Substitutions in a nanobody modelled against a bacterial dehydratase

A glutamate, the only acidic residue in a largely nonpolar site, projected from a helix of the target, 4a-hydroxytetrahydrobiopterin dehydratase from Candidatus Kaiserbacteria. All structures and binding effects reported here were computed, not measured.

Target sequence, possibly a single domain: MKKKLSKKELDNELRSLTHSWKFNTAHTSITLTFDHIGYIDALILVSKLVVYAEVHQQSPIITLNRDKIKISILALDKVGLTKEIFNFARLIDRLPLSTVTKRR

Starting nanobody: QVQLQESGGGLVAAGGSLRLSCAASGNTSSIVWMGWYRQAPGKERELVASIILGGIPAYADSVKGRFTISRDNAKNTVYLAMASLKPEDTAVYYCAAWVSSSGTITFDFGSPYRYWGQGTQVTVSS

The two are predicted to dock like this:
Amino acid sequence: MKKKLSKKELDNELRSLTHSWKFNTAHTSITLTFDHIGYIDALILVSKLVVYAEVHQQSPIITLNRDKIKISILALDKVGLTKEIFNFARLIDRLPLSTVTKRR
Amino acid sequence: QVQLQESGGGLVAAGGSLRLSCAASGNTSSIVWMGWYRQAPGKERELVASIILGGIPAYADSVKGRFTISRDNAKNTVYLAMASLKPEDTAVYYCAAWVSSSGTITFDFGSPYRYWGQGTQVTVSS
Repeated sequence: MKKKLSKKELDNELRSLTHSWKFNTAHTSITLTFDHIGYIDALILVSKLVVYAEVHQQSPIITLNRDKIKISILALDKVGLTKEIFNFARLIDRLPLSTVTKRR
Repeated sequence: QVQLQESGGGLVAAGGSLRLSCAASGNTSSIVWMGWYRQAPGKERELVASIILGGIPAYADSVKGRFTISRDNAKNTVYLAMASLKPEDTAVYYCAAWVSSSGTITFDFGSPYRYWGQGTQVTVSS
């Protein structure tokens, strides 16, 4: 049985992530967006994400525009965002994204 | 609507090779992703290889280096070349495709927008 995470636990889980993941207002999803990504690099990233999602039995929503990739992971039941969702986000954080660098 | 038809399965000795084909018909211009899954008896269906719009392949670790996915856009056909086959590769192999209706490519893993073929049996004897 999946354990509901407290607000403090959710905040700690989000802080543990290395990329700029954001909660939605209701804290029922986390989203990561990569801007200014080259089209070929985005396709490579998506192809790896498909494999990760299937292997780890996760159901992300991945949107690819010309210069942007958006990855959303939603809570699909009343338990809310679970540890498993953040574990999957950590796997995504480990992908080699050296070509997807936000610059100042 | 998209229809998928697999072919090329069969019986092969360990160490041998096979080439699967998946022909797509119907509204094929909407296809943004095609892939091969397999399901062995008593196991869950698993992704083996995929190819996204633009021809970029991806592979499960268990088949990397042995299997090659490719696409012939003119024929709307995807191929899976399987080499160095092992008895654990024995399974029904299914072709799948995702479609998109807009200029934004969206992969929704919880959505029913993924189409499946009927499957083709691959049996690898020791």

Numbering is sequential along each chain, not by an antibody scheme. The glutamate, target E54, met binder Y37 and R114. The binder's CDR2 lay against the helix, while CDR3 ran along target residues P60 to L64. Each step made substitutions in the parent, the best design up to that point, and was compared with it.

Step 1. With W to N at position 33, binding was likely to be poorer. The CDR1 tryptophan had rested on target V50, and the variant could not be placed reliably. A small amide was probably inadequate cover for that nonpolar surface.

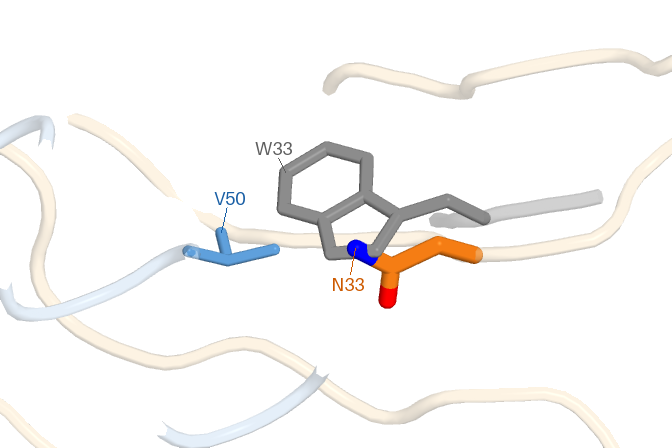
W to N at position 33 beside target V50, with the old side chain gray, the new one orange and target residues blue. Dashes in these pictures mark polar contacts in a single prediction; some don't hold up in repeat predictions, and the text doesn't count them.

Step 2. Together, I to S at position 105 and F to K at position 107 rendered the binder far less sticky in the prediction. These CDR3 residues had contacted target L64 (from 105) and V46 and I62 (from 107), also forming backbone hydrogen bonds. No dependable pose emerged. Polar side chains plausibly suited this greasy surface poorly, though their effects were not separated.

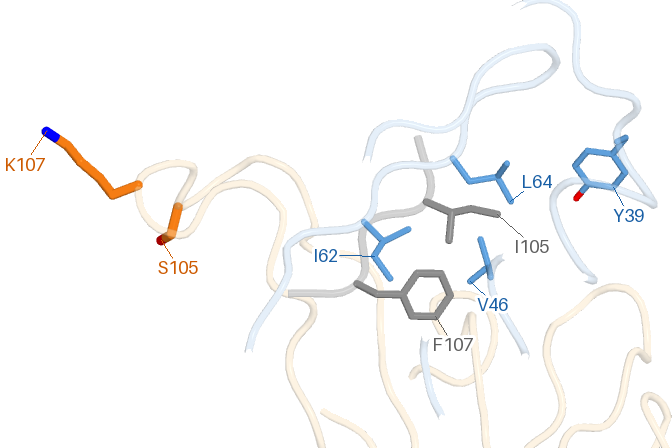
Substitutions I to S at 105 and F to K at 107, laid onto the parent's pose, with target Y39, V46, I62 and L64.

Step 3. There was reason to expect that F to N at position 109 weakened binding. The ring had nestled among target V50, A53, E54, S59, P60 and I62, with a backbone hydrogen bond to P60. The variant's placement was uncertain, but asparagine presumably could not fill this hollow between helix and strand.

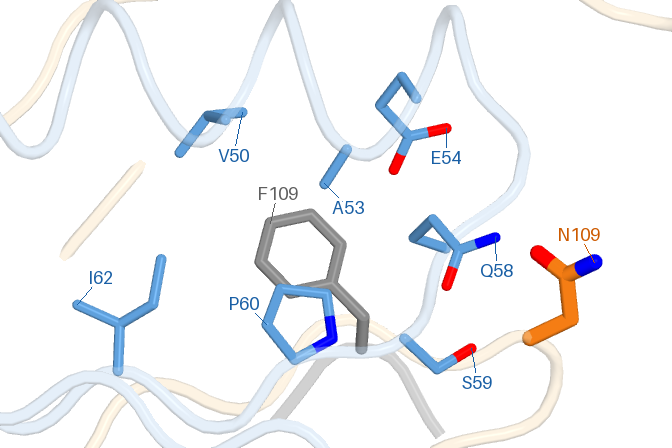
F to N at position 109, laid onto the parent's pose, among target V50, A53, E54, P60 and I62.

Step 4. When I to F was introduced at position 105, predicted affinity fell. Isoleucine had lain against target L64 and hydrogen-bonded to its backbone, whereas the variant found no settled position. Both residues are hydrophobic, so the ring's size or shape was the likelier problem.

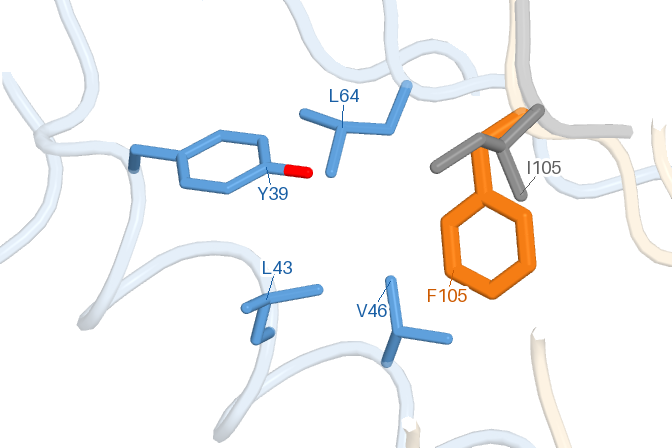
I to F at position 105 near target Y39, L43, V46 and L64.

Step 5. For F to I at position 107, the computed result was a gain over the parent. Isoleucine kept the backbone hydrogen bond to target I62 but gave up the ring's packing against V46 and I62, so the contacts did not explain the gain. A β-branched residue may have favored the extended backbone needed for strand pairing. The substitution was carried forward.

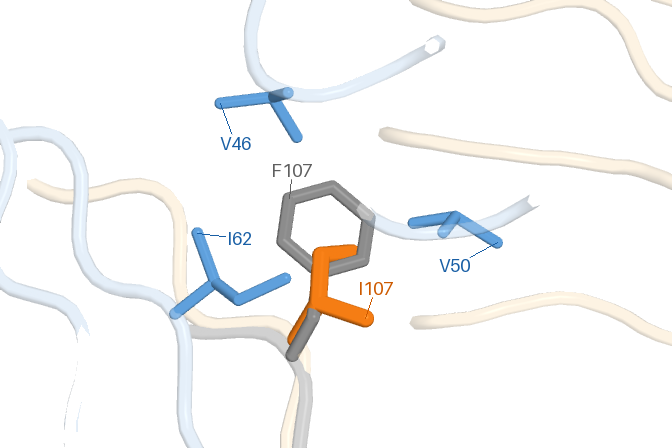
F to I at position 107 beside target V46, V50 and I62.

Step 6. With T to Q at position 104 and R to N at position 114, binding was likely to be much poorer. T104 had only grazed target T63, L64 and N65, while R114 had formed a salt bridge with target E54. The variant had no reliable pose. Short, neutral asparagine could not reproduce that charge pair, a plausible but unisolated cause.

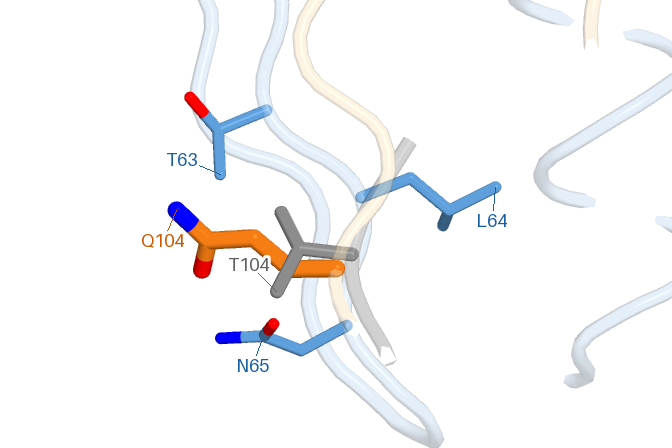
T to Q at position 104 near target T63, L64 and N65.

Step 7. Combining G to E at position 103 with F to Y at position 109 made the modelled binder far less sticky. G103 had brushed target N65, and F109 had filled the hollow by target V50 and P60. The new contacts could not be established. Either a buried hydroxyl or the loss of a flexible glycine could have been responsible.

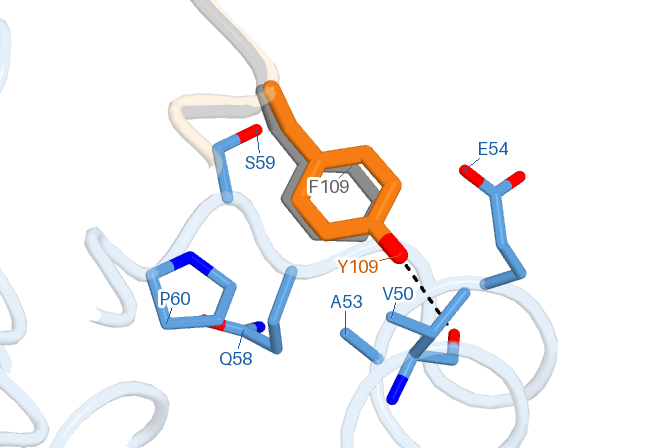
F to Y at position 109 among target V50, A53, E54, S59 and P60.

Step 8. T to M at position 104 was expected to make binding neither stronger nor weaker. Methionine settled against target T63 and N65, which threonine had only skimmed. Extra contact with these polar residues apparently offered little, and the parent was retained.

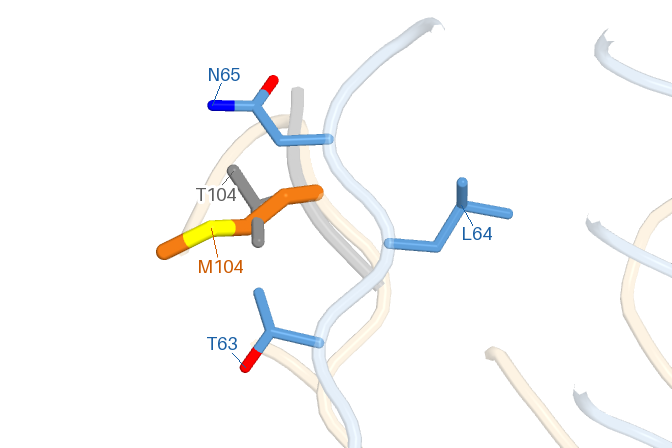
T to M at position 104 near target T63, L64 and N65.

Step 9. When L to P at position 53 and P to L at position 57 were introduced, predicted affinity fell sharply. In CDR2, L53 had lightly met target Y39 and L43, and P57 target S47. The variant could not be positioned with confidence. Such faint contacts explained little, but moving a rigid proline may have distorted the loop.

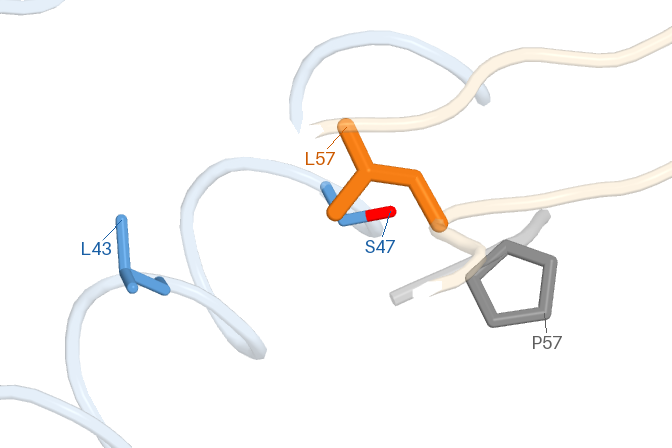
P to L at position 57, laid onto the parent's pose, near target L43 and S47.

Step 10. For D to I at position 108 with R to I at position 114, the computed result was a large loss. Position 108 still contacted target I61, but I114 lay against target V50 and the salt bridge to E54 was gone. The binder shifted: its Y37 left E54 for target S47 and V51, its W33 reached S47, and its L47 lost V51. The new contacts evidently did not compensate, suggesting that the E54 interactions helped set the binder's orientation.

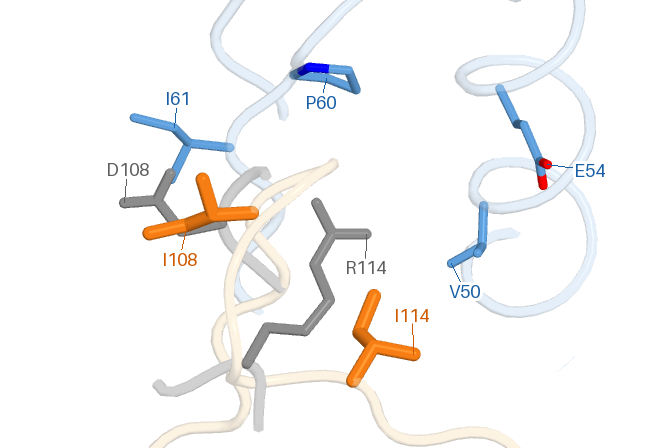
Substitutions D to I at 108 and R to I at 114, with target V50, E54, P60 and I61.

Step 11. With I to F at position 105 and R to H at position 114, binding was likely to be far poorer. The parent's residues had engaged target L64 and E54, respectively, and the variant gave no trustworthy pose. F105 alone had been unfavorable in step 4. Histidine, shorter than arginine and mostly uncharged, may have added to the cost.

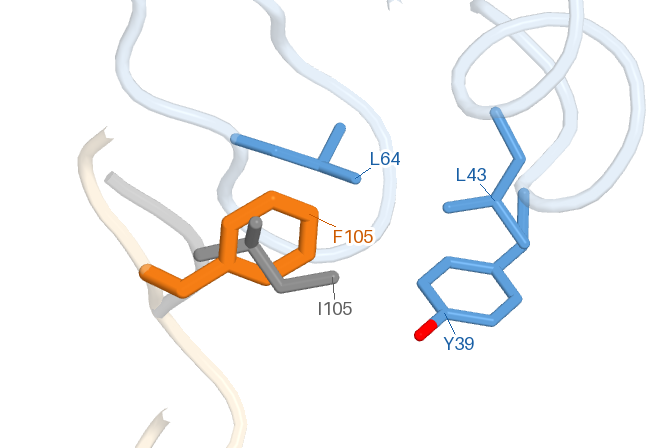
I to F at position 105 near target Y39, L43 and L64.

Step 12. G to N at position 110 rendered the binder stickier in the prediction. Glycine had made no lasting contact, whereas asparagine hydrogen-bonded to the backbone of target S59. A short polar side chain appeared to suit this target loop, and the variant became the parent.

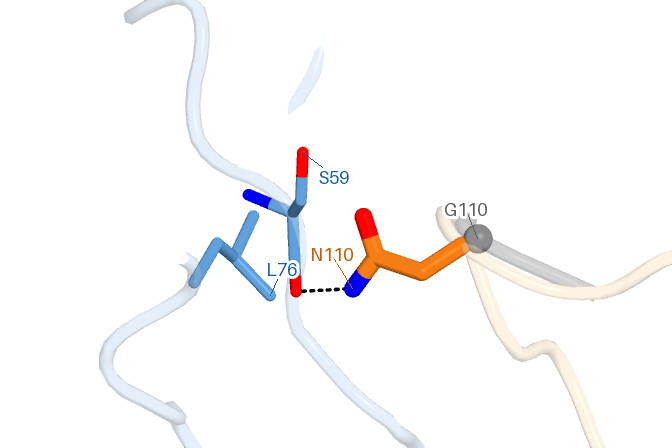
G to N at position 110 near target S59 and L76.

Step 13. I to N at position 56 with N to Y at position 110 was expected to make binding much weaker. N56 kept contact with target I44 but lost L43. Y110 leaned on target S59 and L76 without the hydrogen bond, and binder W98 came away from target V50. Both reduced nonpolar cover on the helix and added bulk at the loop could have contributed.

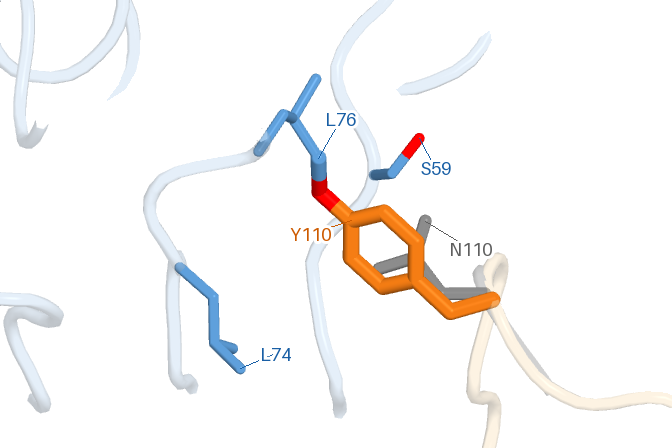
N to Y at position 110 near target S59, L74 and L76.

Step 14. When T to I was introduced at position 106, predicted affinity held about level. Both residues made only glancing contact with target I61, I62 and T63, so the added hydrophobicity seemingly went unused. The parent was kept.

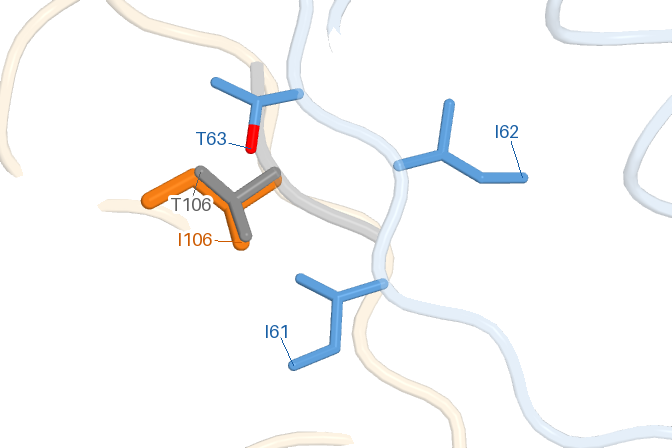
T to I at position 106 beside target I61, I62 and T63.

Step 15. For A to N at position 58 with Y to N at position 113, the computed result was a gain. Alanine had scarcely reached target V51, while N58 rested against it and hydrogen-bonded to target S47, a polar spot on the helix. Position 113 made no persistent contact before or after. N58 offered the more visible explanation, but neither substitution was tested alone, and both were carried forward.

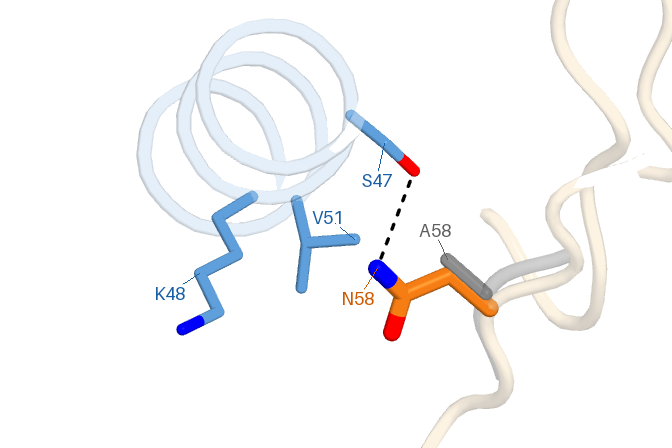
A to N at position 58 near target S47, K48 and V51.

Step 16. With I to Y at position 107, binding was likely to be much poorer. Tyrosine kept the backbone hydrogen bond to target I62 and added contact with target V46 and V50. As in step 5, the ring made more contact yet fared worse than isoleucine. Crowding, perhaps compounded by a hydroxyl in nonpolar surroundings, was a possible reason.

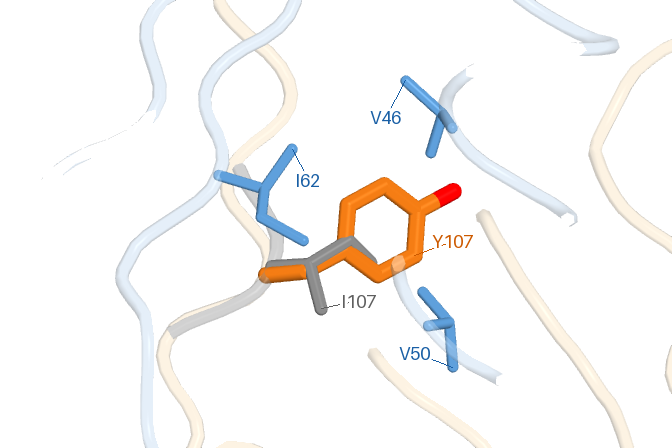
I to Y at position 107 beside target V46, V50 and I62.

Step 17. S to E at position 101 with S to G at position 111 rendered the modelled binder stickier. Neither position held a steady target contact before or after, and binder N110 lost its hydrogen bond to target S59. The contacts did not account for the gain, which may have reflected CDR3 conformation. Both substitutions were kept.

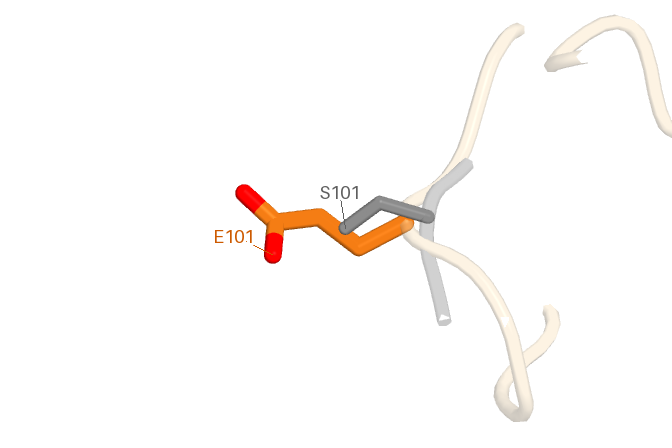
S to E at position 101, with no target residue close enough to be drawn.

The design from step 17 was the best overall, with a confidently modelled interface and predicted binding far better than at the start. It carried N58, E101, I107, N110, G111 and N113, with N110 now resting against target L76.

Final nanobody: QVQLQESGGGLVAAGGSLRLSCAASGNTSSIVWMGWYRQAPGKERELVASIILGGIPNYADSVKGRFTISRDNAKNTVYLAMASLKPEDTAVYYCAAWVSESGTITIDFNGPNRYWGQGTQVTVSS

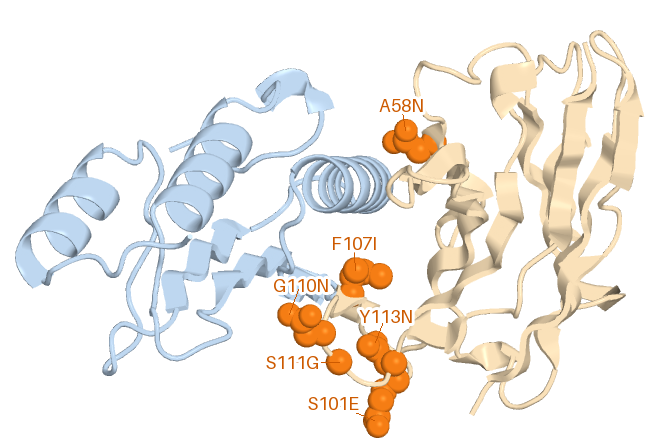
The final complex, with the target pale blue, the binder pale orange and side chains that differ from the start as orange spheres.

For this target, the predictions favored a CDR3 paired with the backbone of target P60, I62 and L64, with isoleucine at binder positions 105 and 107 and phenylalanine at 109 filling the adjacent hollow. They favored nonpolar cover on the helix, with binder W33 over target V50 and, less directly tested, I56 over target L43 and I44. Binder R114 and Y37 remained partners of target E54, and every variant lacking the arginine fared far worse, although each carried a second substitution. Asparagine suited the margins at 110 and probably 58, while larger nonpolar residues at 104 and 106 added nothing. The predictions argued against aromatic rings at 105 and 107, small polar residues at 33 and 109, and, more tentatively, moving the CDR2 proline.